The binder covers a mostly helical surface, along with a neighbouring loop, on the co-chaperone protein HscB homolog from Myxococcota. Hydrophobic side chains lie there among arginines and glutamates.

Target sequence: MQPGLEPFDPALDHFARLGLDRAWRLDRSALEDAYLARSRRYHPDRHAVADASTRRAALEHSSAINEAYQVLRDRVRRAEYLVKLAGVDLDSSDPQTGAPHPEQSFLIEMIERRERLEAVTAGGEAALEQLREEVDDELEQVFDAGVAALERGDTGAAAGAFVHRRYLQRFSDEVGAQLDELEADSG

The starting design is a 64-residue minibinder: MRRRPTDDDLDDLADRLAERFADGFDPEGALDFLKEAAEEIGPMAAVDFMWDFMMERRRQERRQ

All structures and binding effects here are computed, and however plausible, none has been measured. Residues numbered up to 64 are the binder's, and those from 90 onward are the target's. Each mutant is made from, and compared with, the current lead, which at first is the starting design.

What happens with p.Pro27Asp, p.Leu34Tyr and p.Met54Ile? In the binder's second helix, Pro27 grazes Leu107 and Leu34 rests on Pro102; in the third, Met54 lies against Met110, Ile111 and Arg114. Predicted affinity falls. The mutant cannot be placed reliably on the target, so its contacts are unknown. A bulkier ring at 34 or a branched side chain at 54 may fit poorly.

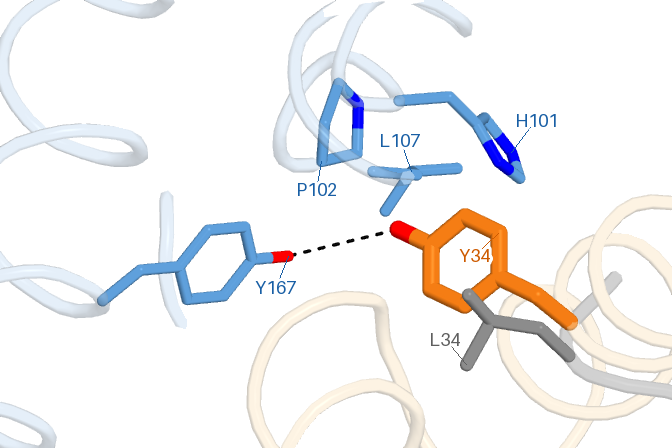
The p.Leu34Tyr change near target His101, Pro102 and Leu107, with the old side chain gray, the new one orange and target residues blue. Dashes in these pictures mark polar contacts in a single prediction; the text goes by what most predictions agree on, which may be fewer bonds.

How does the binder respond to p.Pro43Glu, p.Met44Gln and p.Met54Trp? Early in the third helix, Pro43 meets Ala99 and His101, while Met44 meets Val163 and Arg166. Met54 sits by Met110, Ile111 and Arg114. The mutant underperforms badly in silico, with no dependable binding arrangement. Making two neighbouring nonpolar contacts polar could be costly, though the large tryptophan may contribute.

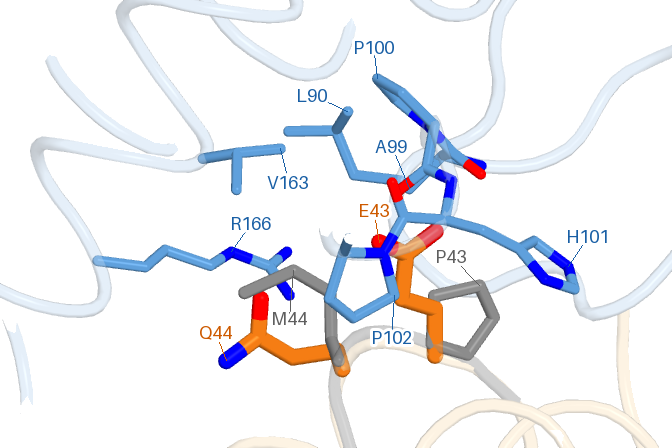
The p.Met44Gln and p.Pro43Glu changes, overlaid on the earlier design's pose, near target Ala99, His101, Val163 and Arg166.

What about p.Arg2Tyr, p.Lys35Arg, p.Gly42Asn and p.Arg58Lys? The loop residues Arg2 and Gly42 only brush Ser93, Lys35 brushes Pro102, and Arg58 leans on Arg114. Predicted affinity drops, and the placement is uncertain. These mostly light contacts do not explain the loss.

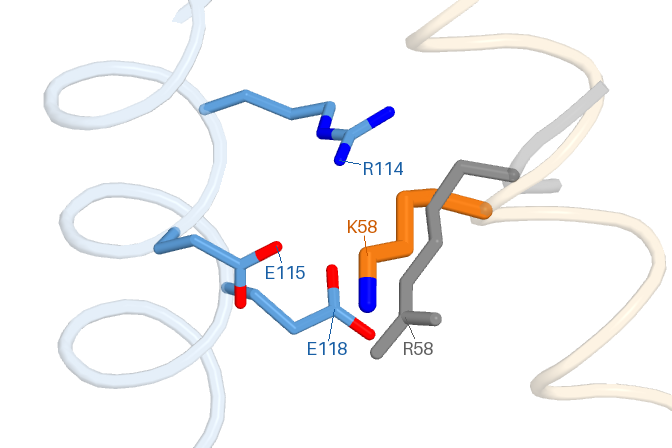
The p.Arg58Lys change beside target Arg114, Glu115 and Glu118.

Where do p.Met44Asn, p.Met50Leu and p.Arg58His take the design? Met44 contacts Val163 and Arg166, Met50 contacts Met110, and Arg58 contacts Arg114. This combination underperforms in silico and yields no trustworthy complex. Short, polar asparagine probably covers Val163 less well than methionine does, but it is not tested alone.

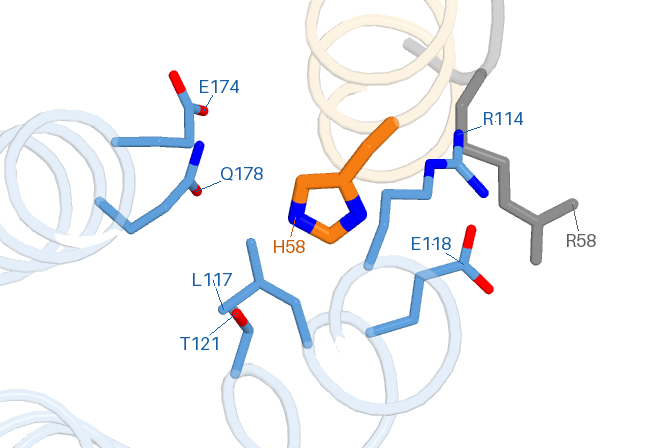
The p.Arg58His change with target Arg114, Glu118 and Glu174.

What follows from p.Lys35Trp, p.Pro43His and p.Met44Gly? Lys35 just reaches Pro102, Pro43 sits against Ala99 and His101, and Met44 covers Val163 and Arg166. Predicted affinity declines, with the binder's position unresolved. Glycine removes the side chain at 44 and tends to loosen helices, either of which might matter.

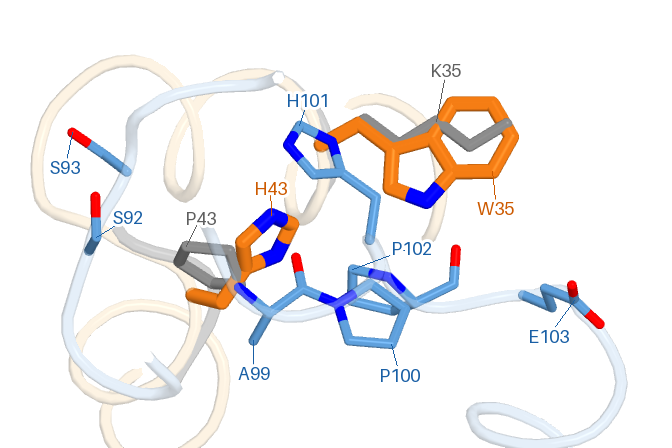
The p.Pro43His and p.Lys35Trp changes, laid onto the earlier design's pose, by target Ala99, His101 and Pro102.

How do p.Arg2Ser, p.Pro43Val and p.Met54Glu fare? Arg2 skims Ser93, Pro43 touches Ala99 and His101, and Met54 touches Met110, Ile111 and Arg114. In silico, the mutant underperforms the current lead, and no clear docking emerges. Proline suits the start of a helix in a way valine may not, and a charge near Met110 and Ile111 could be hard to bury.

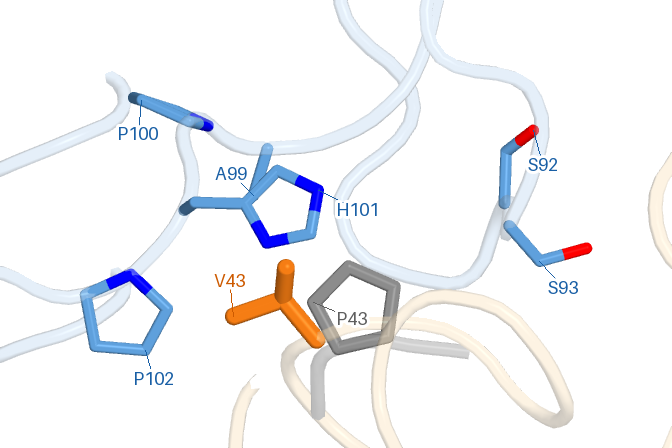
The p.Pro43Val change near target Ala99, His101 and Pro102.

What is the effect of p.Phe25Val, p.Leu34Gln and p.Asp48Gln? Phe25, in a loop, covers Ile111, and Leu34 covers Pro102. Asp48, in the third helix, forms a salt bridge with Arg170. Predicted affinity falls steeply, leaving no credible model of the complex. Neutral glutamine cannot form that salt bridge, and losing hydrophobic cover at the same time probably adds to the cost.

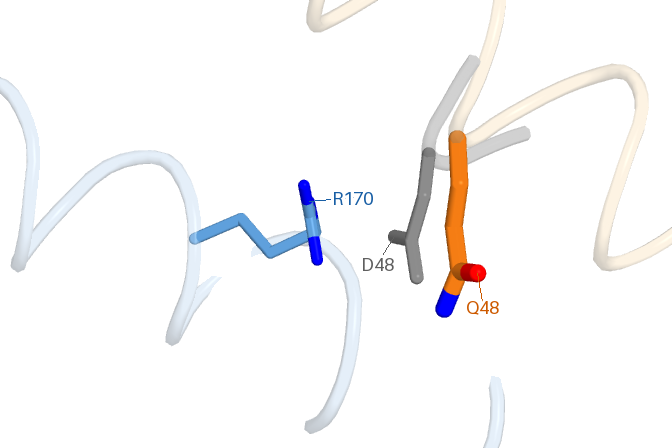
The p.Asp48Gln change opposite target Arg170.

And p.Asp48Glu with p.Met54Asn and p.Arg58Asp? Asp48 pairs with Arg170, Met54 nestles against Met110, Ile111 and Arg114, and Arg58 also meets Arg114. The mutant underperforms in silico, without a reliable placement. The charge at 48 survives, so the cause may be glutamate's extra length or the shorter side chains at 54 and 58.

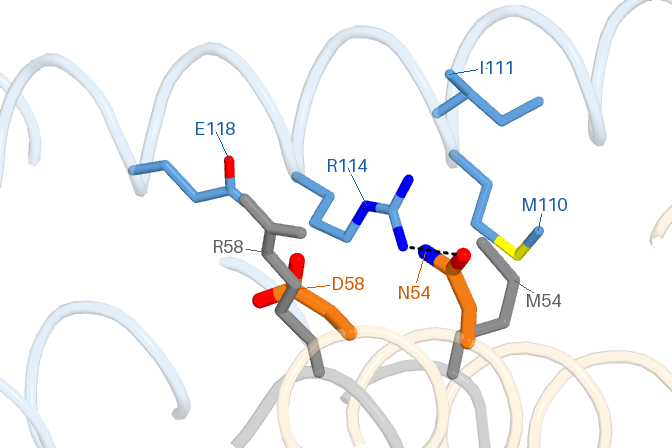
The p.Arg58Asp and p.Met54Asn changes near target Met110, Ile111, Arg114 and Glu118.

What do p.Pro27Val, p.Leu34Ile and p.Gly42Tyr do? Pro27 and Gly42 lie at the fringe, by Leu107 and Ser93 respectively, and Leu34 presses on Pro102. Predicted affinity goes down, and the binding geometry is unsettled. Glycine can adopt backbone angles that tyrosine resists, so the turn into the third helix may be strained.

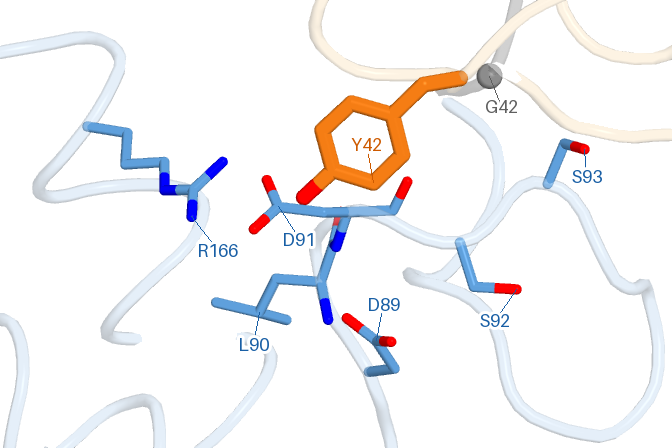
The p.Gly42Tyr change, superimposed on the earlier design's pose, near target Leu90, Ser93 and Arg166.

What comes of p.Ala38Ile, p.Val47Trp and p.Trp51Met? Ala38, in the second helix, hardly reaches His101. In the third, Val47 contacts Pro102 and Phe106, and Trp51 contacts Met110, Tyr167, Arg170 and Phe171. Predicted affinity rises sharply, and this mutant becomes the current lead.

The binder shifts on the target. Trp47 lies against Met110, Tyr167 and Arg170 and hydrogen-bonds to the backbone of Tyr167. Met51 spans Arg114, Arg170, Phe171 and Glu174, while Ile38 meets His101 and Leu107. Leu34 leaves Pro102, Ala30 moves from Leu107 to Ile111, and Leu31 gains Ile108 and Ile111. In effect, the tryptophan moves one helical turn and takes over much of the same site. That probably seats the binder better, although the three changes share the credit.

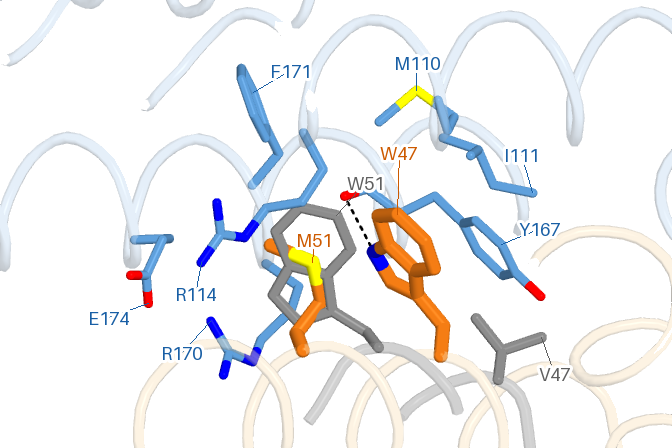
The p.Trp51Met and p.Val47Trp changes among target Met110, Arg114, Tyr167, Arg170 and Phe171.

What happens on adding p.Leu31Ala, p.Met54Gln and p.Met55Ala? Leu31 touches Gln104, Ile108 and Ile111. Met54 now only grazes Arg114, and Met55 grazes Arg114 and Glu174. The mutant outperforms in silico and takes over as the current lead.

Gln54 rests on Arg114 and hydrogen-bonds to Glu115 and the backbone of Ile111. Ala31 fits against Leu107 and Ile108, and Ala55 remains peripheral. Asp32 and Glu39 gain hydrogen bonds to Gln104 and His101 respectively, while Lys35 loses its bond to Gln104. Alanine may let the second helix settle closer. Position 54, little used after the shift, apparently suits a long amide, even though polar residues there featured in weaker predictions before.

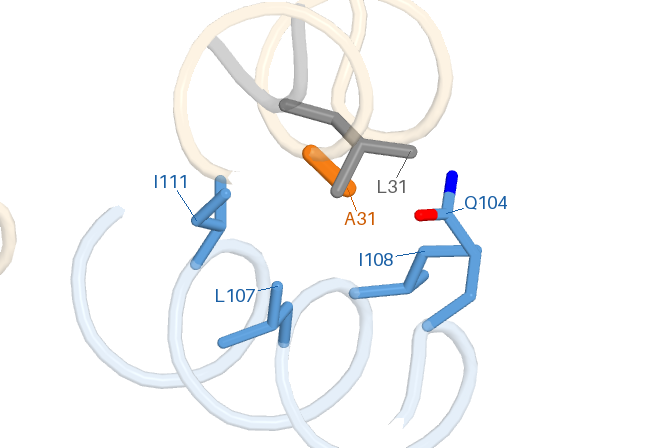
The p.Leu31Ala change facing target Gln104, Leu107, Ile108 and Ile111.

How about p.Lys35Leu, p.Met44Phe, p.Phe49Leu and p.Arg58Glu? Lys35 brushes Gln104 and Leu107, and Met44 covers Val163, Arg166 and Tyr167. Phe49 has no lasting target contact, and Arg58 lies against Glu118. Predicted affinity rises, making this the current lead.

Phe44 keeps methionine's partners and adds Leu90 and Ala99, Leu35 settles onto Gln104 and Leu107, and Leu49 stays off the interface. Glu58 forms a salt bridge with Arg114, though it sits near the like-charged Glu118. Fuller hydrophobic packing plausibly helps, which would fit the weaker predictions with glutamine, asparagine or glycine at 44.

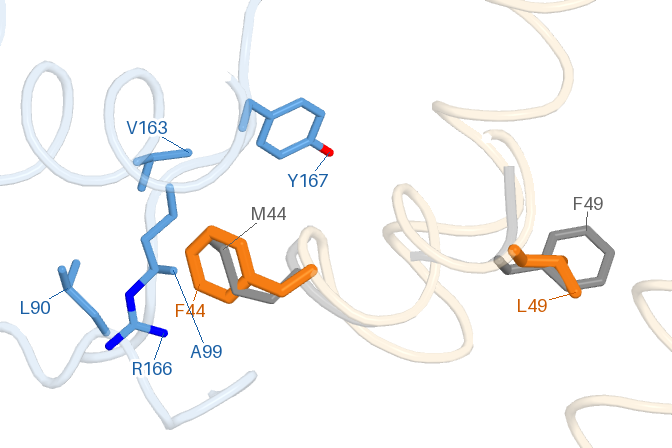
The p.Met44Phe and p.Phe49Leu changes, shown with target Leu90, Ala99, Val163, Arg166 and Tyr167.

What results from p.Glu39Leu, p.Gly42Asn and p.Trp47Leu? Glu39 hydrogen-bonds to His101, and Gly42 skims Ser93. Trp47 contacts Met110, Ile111, Tyr167 and Arg170, with its hydrogen bond to the Tyr167 backbone. The mutant underperforms by a wide margin in silico and has no convincing placement. Leucine supplies neither side-chain hydrogen bond and cannot match tryptophan's broad ring, which probably explains part of the loss.

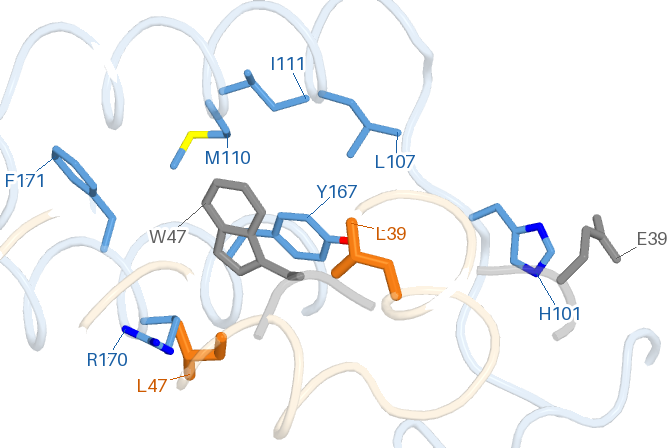
The p.Trp47Leu and p.Glu39Leu changes, overlaid on the earlier design's pose, near target His101, Met110, Tyr167 and Arg170.

How does the design take p.Glu28Phe, p.Leu34Pro and p.Pro43Glu? Glu28 touches Ile108, and Leu34 touches Leu107 and Ile111. Pro43 rests on Tyr167 and hydrogen-bonds to it through its own backbone. Predicted affinity plunges, and no dependable complex emerges. Proline in mid-helix breaks backbone hydrogen bonding and may distort the second helix. Glutamate at 43 also appeared in an earlier steep fall, so it is suspect too.

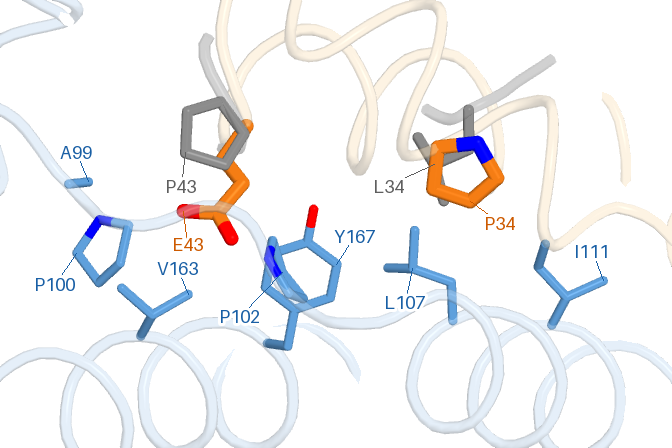
The p.Pro43Glu and p.Leu34Pro changes, laid onto the earlier design's pose, with target Leu107, Ile111 and Tyr167.

What do p.Phe25Tyr, p.Leu35Glu, p.Ala55Leu and p.Glu58Trp bring? Phe25 covers Ile111 and Glu115, and Leu35 covers Gln104 and Leu107. Ala55 scarcely meets Arg114, while Glu58 forms a salt bridge with it and lies by Glu118. In silico, this mutant underperforms.

Tyr25 hydrogen-bonds to Glu115 but leaves Ile111. Glu35 adds His101 yet puts a charge against Leu107, Leu55 stays marginal, and Trp58 rests on Glu118 without the salt bridge. Met51 also loses Phe171. The lost packing and charge pairing seem to outweigh the new hydrogen bond.

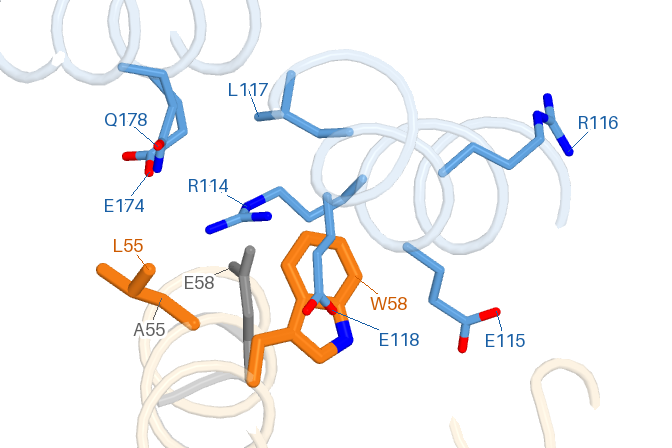
The p.Glu58Trp and p.Ala55Leu changes near target Arg114, Glu118, Glu174 and Gln178.

What is the outcome of p.Leu35Gln, p.Ile38Ala and p.Trp47Val? Leu35 contacts Gln104 and Leu107, Ile38 contacts His101 and Leu107, and Trp47 reaches Met110, Ile111, Tyr167 and Arg170. Predicted affinity falls.

Val47 retains only Tyr167, without the hydrogen bond, and Ala38 retains only His101. Gln35 stays on Leu107 and hydrogen-bonds to the Pro102 backbone, which apparently cannot make up for the thinner packing. The fall is milder than in the mutant with leucine at 47, so side-chain size there is not the whole explanation.

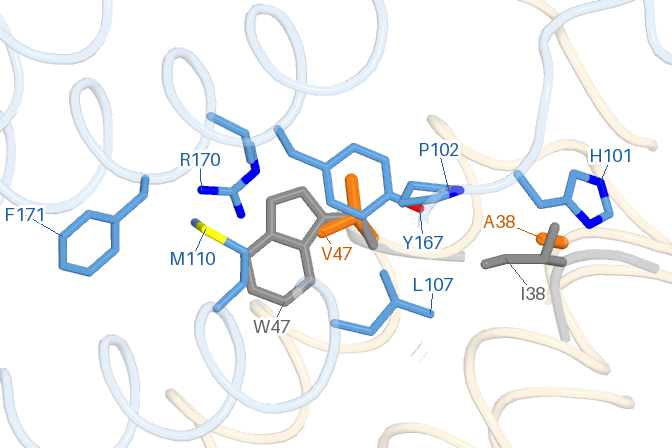
The p.Trp47Val and p.Ile38Ala changes with target His101, Leu107, Met110, Tyr167 and Arg170.

What happens with p.Met1His, p.Leu34Ser and p.Glu39Asn? Met1 has no steady partner, Leu34 touches Leu107 and Ile111, and Glu39 hydrogen-bonds to His101. Predicted affinity is essentially unchanged, and the current lead stays.

His1 grazes Asp94, Ser34 keeps only Leu107, and Asn39 loses the hydrogen bond, while Ile38 picks up Pro102. The lost contacts appear dispensable in this pose, or else are offset by the new ones.

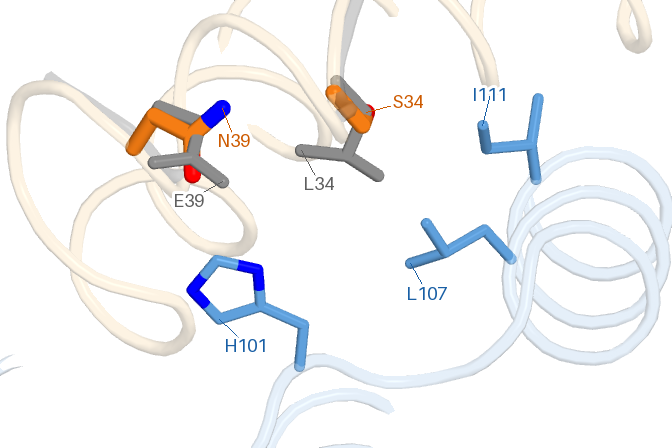
The p.Leu34Ser and p.Glu39Asn changes near target His101, Leu107 and Ile111.

The best design overall carries p.Leu31Ala, p.Lys35Leu, p.Ala38Ile, p.Met44Phe, p.Val47Trp, p.Phe49Leu, p.Trp51Met, p.Met54Gln, p.Met55Ala and p.Arg58Glu. It far outperforms the start in silico, and its interface is modelled with confidence.

Final sequence: MRRRPTDDDLDDLADRLAERFADGFDPEGAADFLLEAIEEIGPFAAWDLMMDFQAERERQERRQ

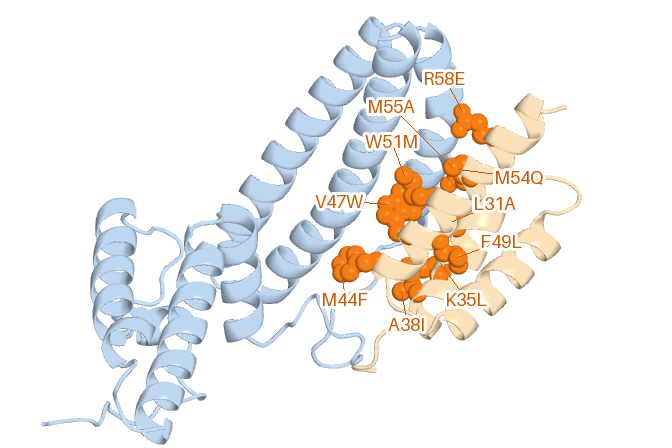
The whole final complex, with the target pale blue, the binder pale orange and side chains that differ from the start as orange spheres.

So what does this target want from a binder? No change was tested alone, but the predictions favor a third helix with tryptophan at 47 against Met110, Tyr167 and Arg170, flexible methionine at 51 over Phe171, and phenylalanine at 44 between Leu90, Ala99 and Val163. Along target Leu107, Ile108 and Ile111, they favor nonpolar side chains: Phe25, a small Ala31, Leu35 and Ile38. Around this core, they favor Asp48 and Asp52 paired with Arg170, Glu58 paired with Arg114, and Gln54 hydrogen-bonded to Glu115 and the Ile111 backbone. Positions 34 and 39 appear to tolerate serine and asparagine. The predictions argue against shrinking 47, putting polar residues at 35 or 44, removing the charge at 48, replacing Pro43 or Gly42, and placing proline in the middle of the second helix.